Q: The target is a Streptomyces protein containing a polymorphic toxin type 24 domain.

Its sequence: MPWCGIDLSSATPHSGRFPNSAKPNEVLVRGKHDGSVTAYAVYDDQGLPIKRVDVDPDSKPHGGVPAPHVLETTRNVNPKTGQTFLTWKKMPRPARPDELPQ

The starting nanobody, numbered sequentially along the chain: QVQLQESGGGLVQAGGSLRLSCAASGTDIRNYFAGWYRQAPGKERELVASILTSGIPFYADSVKGRFTISRDNAKNTVYLQMNSLKPEDTAVYYCAVRERVKYYEKTRDDYWGQGTQVTVSS

Computed backbone of the complex, before any changes:
């Protein structure tokens, strides 16, 4: 039976700044002592970040967009080397209900 | 022992309104996120509306603008206000709650009501 929101029970607890790379398909989650989630980060099948979701309503707004909000990456290819680089989008967007922790 | 008791279903004409209530006992619903599901004969059960522990609601596209989910923590009760009802809304409506997942825990409990019939005549 589907439920709204993301099920983070399989996510890996993480403290501090989310890294620029992680294991393939990893979801890292950060929270308060009481177990509530404050943020999580999603990584692609190459271990590169796709997005960071800030869920704590007391978090600092980005570009006037209050939490819960999503910071997303854009994929770029260096034409000289062929390497994939990520750029974080400057403007976050509001989180969708299905992106919020259950 | 957590129990959910639904009420407010019944027969109503198209265009009418109903308010469903889901009273919880044995727990404090502030620690759960809640939802209303419905199942029409021969169809799969579908999510109608949910309300996260943060208070943020979600609605299925078919009910947006017509239905409102709310929670009264003092009464330990979740509501579904259904306005502008259509024959297509005819179904058994179920209240459900799911324990909030702590980020370091792997398991949680779900609880379901018995269902309440809503019938919308044309």

A: All structures and outcomes here are a model's predictions, plausible but unverified by measurement.

Q: In the first round, would V101I/Y103E be a step backward for this binder?

A: Yes, predicted binding worsens, so the starting design stays the current lead. In CDR3, Val101 only grazes the target, but Tyr103 lies against target Pro13, Val29, Gly31 and Gly35, with a backbone hydrogen bond to that last glycine. The variant has no reliable pose. A charged glutamate may suit this largely nonpolar patch poorly.

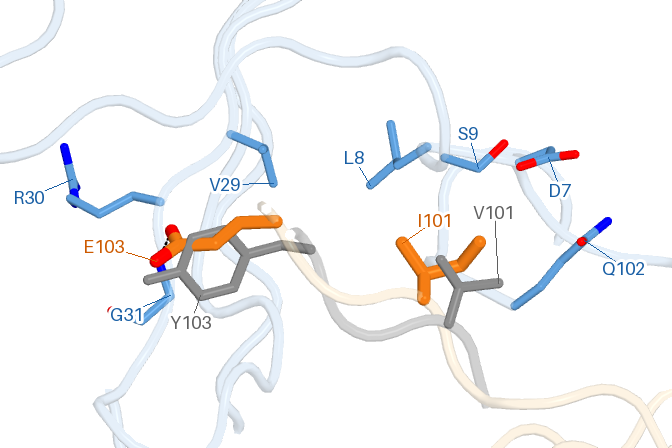
V101I/Y103E, with old side chains gray, new ones orange, and target residues including Leu8, Val29 and Gln102 blue. These views use one predicted model apiece and draw its polar contacts as dashes; a bond that most other predictions lack is treated as absent in the text.

Q: Which way does L52F/K102R/Y103L shift affinity?

A: Upward, by prediction, and this becomes the current lead. In CDR2, Leu52 meets only target Leu100, while the larger Phe52 also reaches Cys4, Gly5, Pro97 and Pro101. Binder Arg102 adds a hydrogen bond to the backbone of target Asp34. Binder Leu103 keeps the backbone bond and trades target Pro13 for Arg30. Broader nonpolar contact may help, though no mutation is isolated.

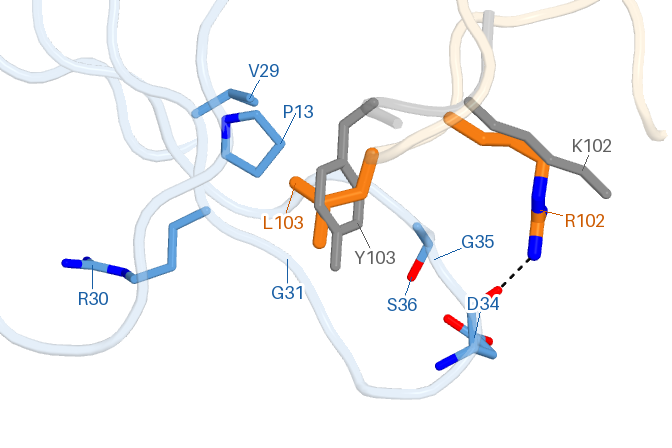
K102R/Y103L beside target Val29, Arg30, Asp34 and Gly35.

Q: Is F58L/R102L expected to enhance or reduce affinity?

A: It is expected to reduce it. Binder Leu58 touches target Cys4 and Pro97, as Phe58 does, while binder Leu102 loses arginine's bond to target Asp34. Either the lost ring or the lost bond could be responsible.

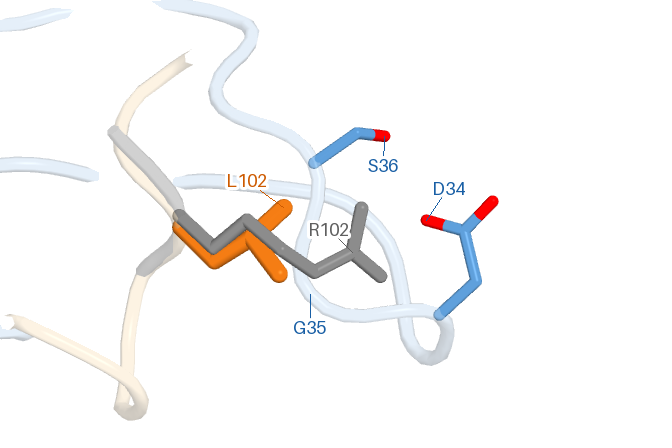
R102L beside target Asp34, Gly35 and Ser36.

Q: Does F52Y/L103Y/E105R loosen the binder's hold?

A: Yes, the predicted hold is far weaker. Binder Phe52 and Leu103 both sit in the interface and become more polar, while Glu105, which has no steady target contact, reverses charge. Without a dependable pose, the contacts cannot identify the cause.

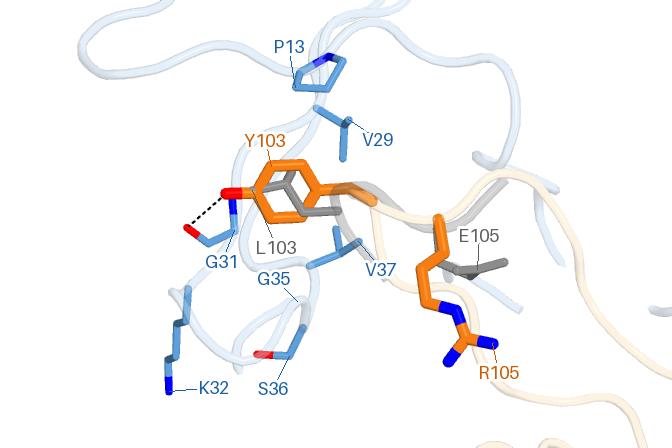
L103Y/E105R with target Pro13, Val29 and Gly35.

Q: Is F33I/F58L likely to hurt the interaction?

A: Yes, it is predicted to hurt. In CDR1, Ile33 keeps phenylalanine's contacts with target Trp3 and Gln102 but loses Cys4. Binder position 58 keeps its partners. F58L now appears in two setbacks, though never alone.

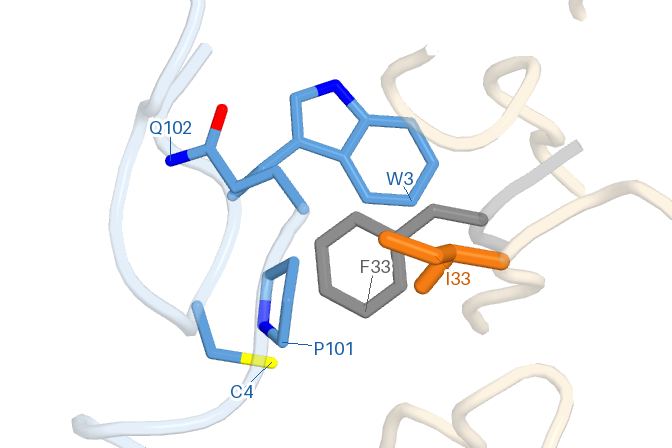
F33I beside target Trp3, Cys4 and Gln102.

Q: Would A96T/L103D be a step backward?

A: Yes, modelled binding worsens sharply, and no clear pose emerges. Binder Ala96 rests against target Trp3, where a branched threonine may not fit. Aspartate at binder position 103 would bring a charge to the patch around target Val29, as glutamate does in the first round.

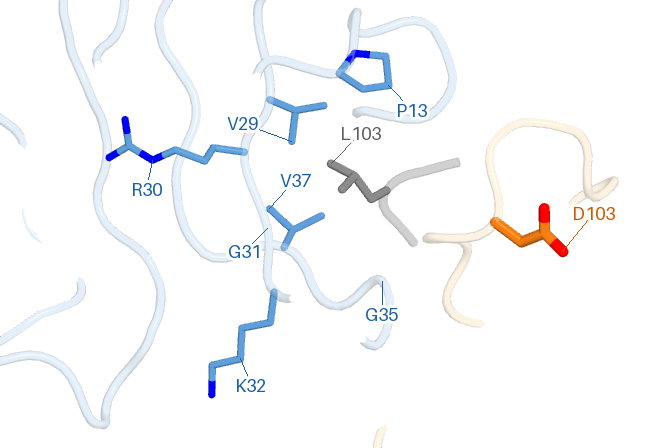
L103D laid onto the earlier design's pose, near target Val29, Gly31 and Gly35.

Q: In which direction does A96L move affinity?

A: Steeply downward, by prediction. The variant cannot be placed reliably, but this lone mutation suggests that alanine's methyl group fits against target Trp3 with little room for more.

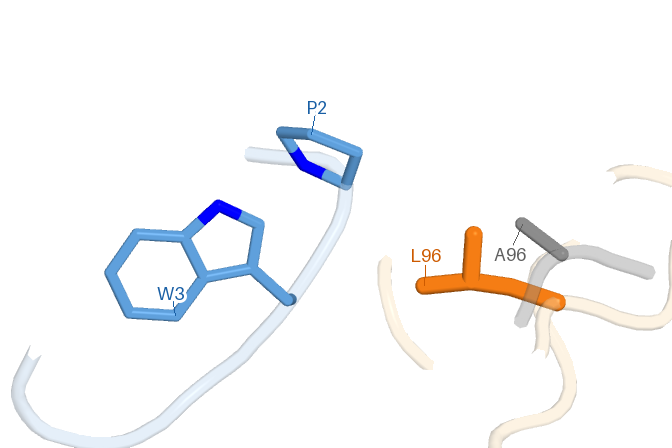
A96L beside target Pro2 and Trp3.

Q: Should R98Y/D110N enhance affinity or reduce it?

A: It is expected to reduce it greatly. Binder Arg98 and Asp110 both touch target Trp3, with the aspartate hydrogen-bonding to it and the arginine to target Gln102. Adding a bulky ring and removing both charges may disrupt this arrangement, although there is no trustworthy pose to inspect.

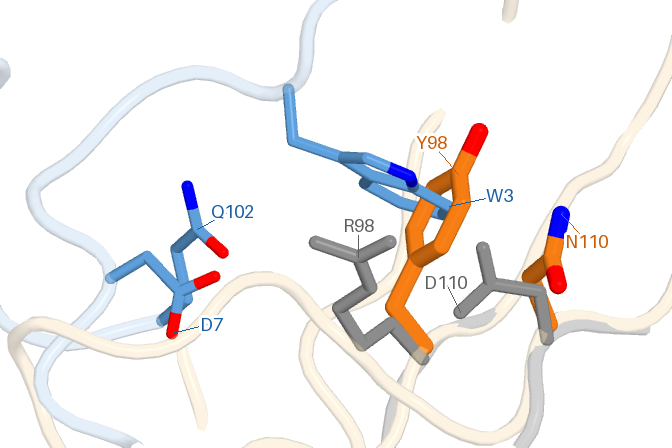
R98Y/D110N laid onto the earlier design's pose, with target Trp3, Asp7 and Gln102.

Q: Does V101T weaken the hold on the target?

A: No, the computed hold becomes firmer, and V101T joins the current lead. Threonine keeps valine's contact with target Leu8 and its backbone bond to Gln102, then adds contact with target Val37 and another hydrogen bond to the Gln102 backbone. The gain probably comes from supplying a hydroxyl within nearly the same shape.

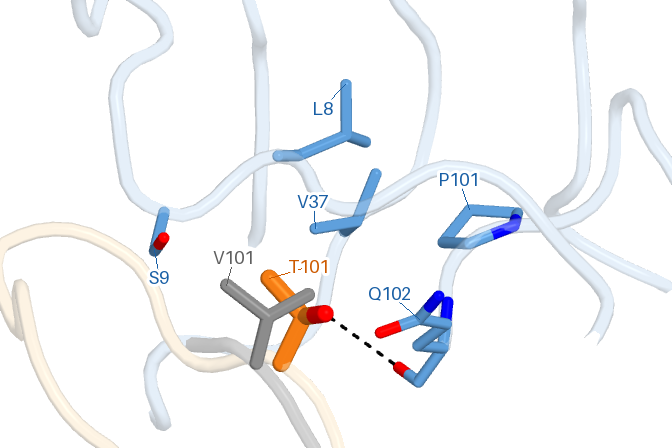
V101T among target Leu8, Val37 and Gln102.

Q: Is F52Y likely to harm the interaction?

A: Yes, harm is predicted. Binder Tyr52 forms hydrogen bonds to the backbones of target Gly5 and Pro97, but loses phenylalanine's snug contact with that proline. The new bonds may not repay the cost of stripping water from the hydroxyl.

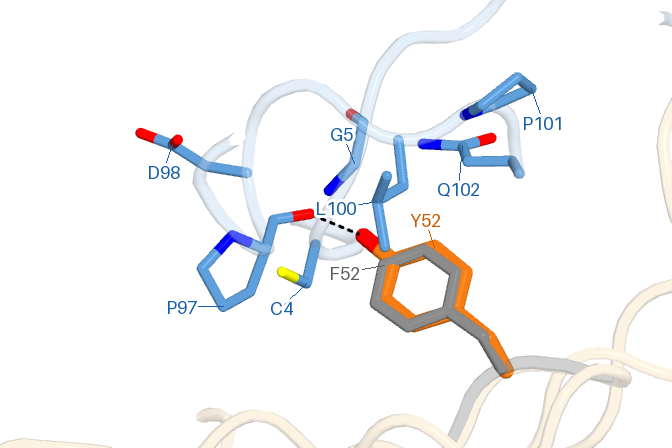
F52Y among target Cys4, Gly5, Pro97 and Leu100.

Q: Would F33L/F52Y set the binder back?

A: No, the prediction is more like standing still, and the current lead stays. Binder Tyr52 again bonds to the target backbone, while Leu33 keeps target Trp3 and Gln102 but loses Cys4. Since F52Y alone is unfavorable, the smaller residue at binder position 33 seems to compensate.

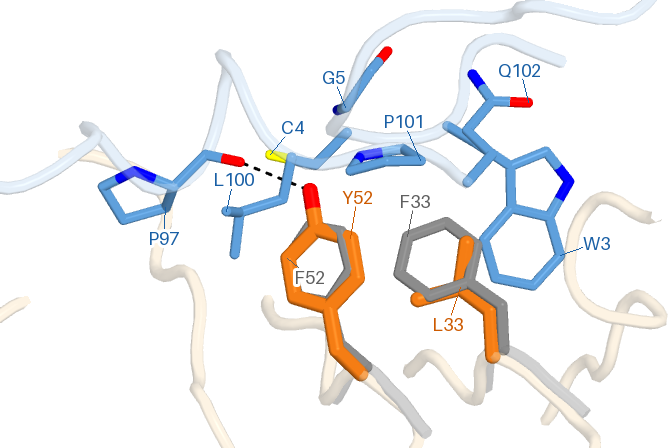
F33L/F52Y with target Trp3, Gly5, Pro97 and Gln102.

Q: Which way does I56W/Y104F move affinity?

A: Downward, by prediction. Binder Trp56 meets target Pro68 and Leu100 just as isoleucine does, so its bulk finds no new partner. Binder Phe104 only brushes target Pro13, which tyrosine leans against. Either could contribute.

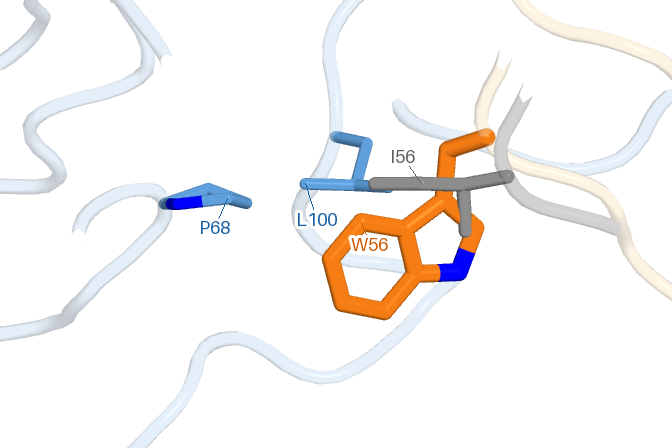
I56W beside target Pro68 and Leu100.

Q: Is F33N/R98K expected to be enhancing or reducing?

A: It is expected to enhance affinity, and both mutations enter the current lead. Binder Asn33 and Lys98 stay against target Trp3, but both positions lose target Gln102, and position 33 also loses Cys4. Binder Thr101 slips from target Leu8 and Val37. These losses do not explain the gain, though smaller side chains might accommodate Trp3 more easily.

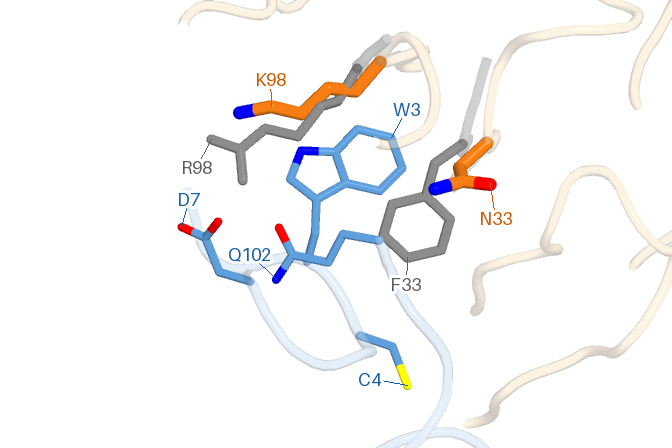
F33N/R98K with target Trp3, Cys4 and Gln102.

Q: Does F58L alone reduce the hold?

A: Yes, the modelled hold is reduced. Both side chains touch target Cys4 and Pro97, so the partners offer no explanation. A flat ring may cover them better, which fits both earlier rounds containing F58L.

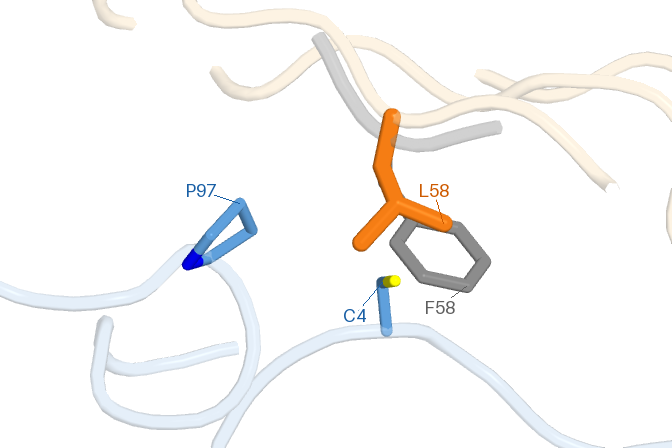
F58L beside target Cys4 and Pro97.

Q: Is G35I/R100L likely to hurt binding?

A: Yes, it is predicted to hurt badly, leaving no convincing pose. The binder's Gly35 lies at the edge of contact with target Trp3, and its Arg100 only grazes target Gln102. Isoleucine could crowd the tryptophan, but this round cannot separate that from losing the arginine.

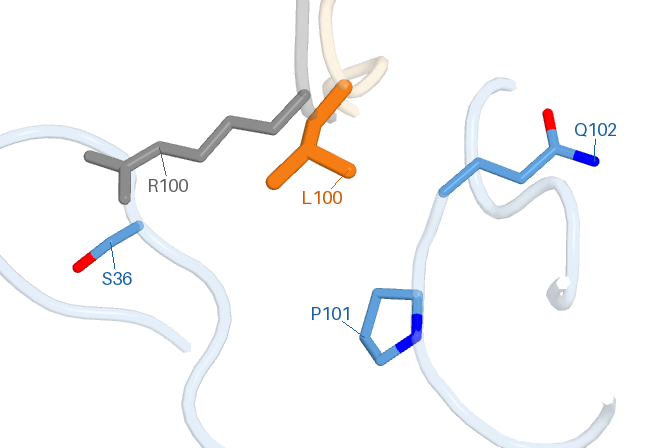
R100L laid onto the earlier design's pose, near target Ser36, Pro101 and Gln102.

Q: Would P57M/L103D/Y104M be a step backward?

A: Yes, a large one in predicted binding, with no settled pose. Binder Pro57 hardly reaches target Pro97, whereas Leu103 and Tyr104 cover target Val29 and Pro13. Every variant with an acid at binder position 103 fares worse, although each carries other mutations.

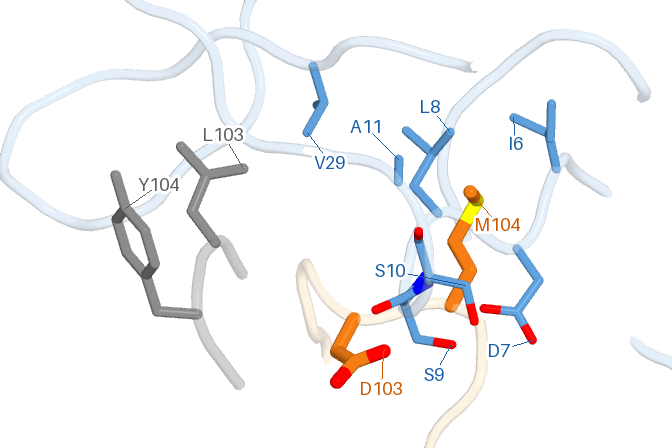
L103D/Y104M laid onto the earlier design's pose, with target Leu8, Ser9 and Val29.

Q: In which direction does N33F/D110E shift affinity?

A: Predicted affinity drops. Binder Phe33 regains target Cys4 and Gln102, and binder Glu110 touches and hydrogen-bonds to target Trp3, which Asp110 now scarcely reaches. The added contacts do not explain the drop; two larger residues may crowd the tryptophan.

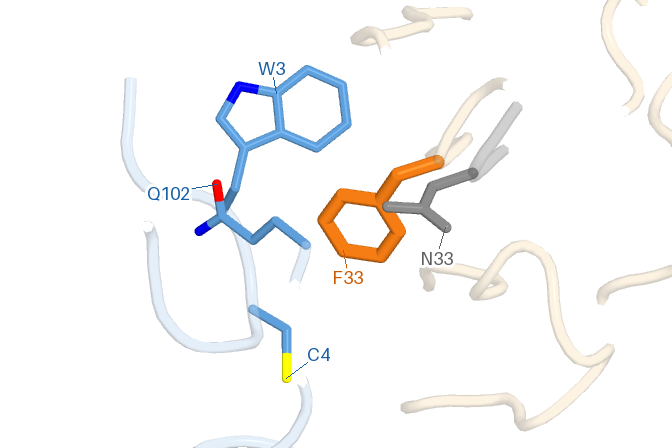
N33F beside target Trp3, Cys4 and Gln102.

Q: Should R100L alone enhance or reduce affinity?

A: It is expected to reduce it greatly, although arginine and leucine alike only skim target Gln102. Other contacts shift: binder Asn33 leaves target Trp3 and bonds to the backbone of Pro101, while binder Arg108 loses its bond to target Gln102. Arg100 may therefore act indirectly, by supporting the shape of CDR3.

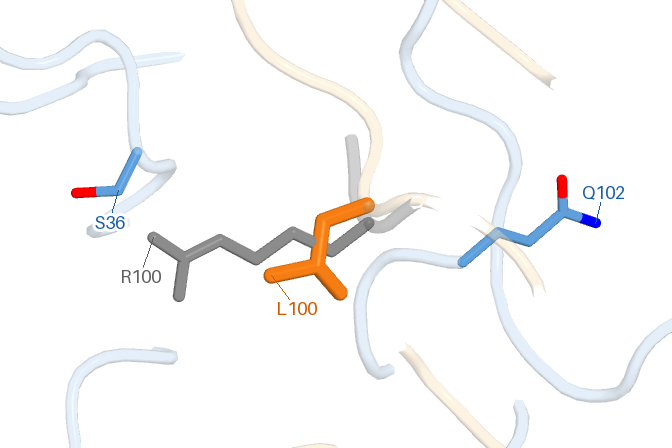
R100L near target Ser36 and Gln102.

Q: Does V97I/D110E loosen the hold?

A: No, the predicted hold is firmer, making this the current lead. Binder Ile97, like valine, has only marginal contact with target Trp3, while the longer Glu110 reaches it with a hydrogen bond. Binder Thr101 and Leu103 regain target Val37 and Arg30, respectively. Neither mutation is isolated, but the contrast with N33F/D110E suggests that the residues accompanying glutamate matter.

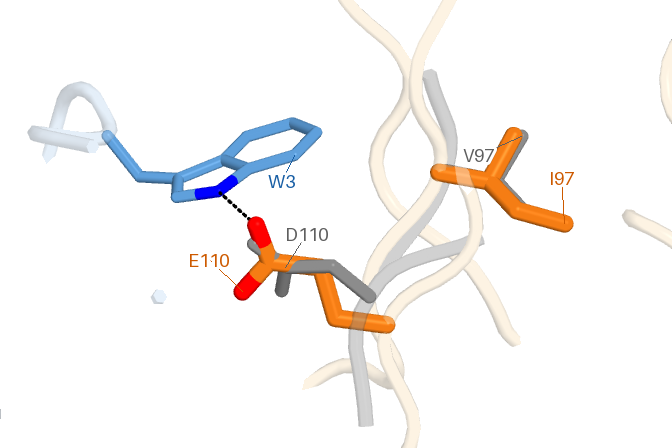
V97I/D110E beside target Trp3.

Q: Which design is best overall?

A: That one, which is predicted to bind far better than the start, with a confidently modelled interface. It carries F33N/L52F/V97I/R98K/V101T/K102R/Y103L/D110E.

Its sequence: QVQLQESGGGLVQAGGSLRLSCAASGTDIRNYNAGWYRQAPGKERELVASIFTSGIPFYADSVKGRFTISRDNAKNTVYLQMNSLKPEDTAVYYCAIKERTRLYEKTRDEYWGQGTQVTVSS

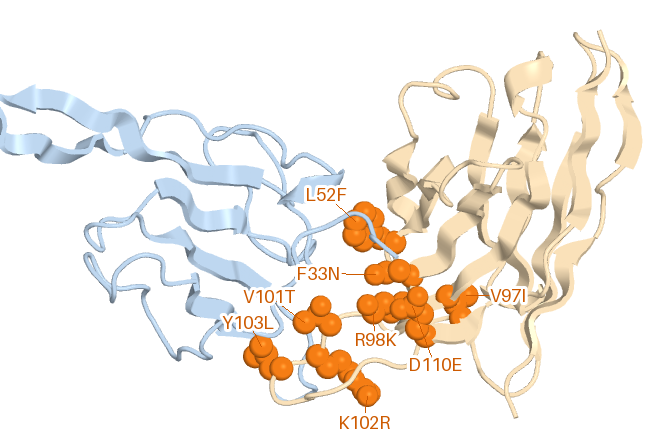
The final complex, with the target pale blue, the binder pale orange and side chains that differ from the start as orange spheres.

Q: What does this target want from a binder?

A: The predictions favor a close but uncrowded fit around target Trp3, made by a small Ala96 together with the binder's Asn33, Tyr37, Lys98 and hydrogen-bonding Glu110. Framework Tyr37, Arg45 and Trp112 meet target Met1, though none is varied.

In CDR2 they favor phenylalanines at 52 and 58, against target Cys4 and Pro97. In CDR3 they favor threonine at 101, bonded to the backbone of target Gln102, an uncharged residue such as leucine at 103, against target Val29 and Gly35, and arginine at 100 despite its scant contact.

They disfavor bulk at binder position 96, tyrosine at 52, leucine at 58 or 100, and probably acids at 103. Extra contacts alone are a poor guide to predicted affinity.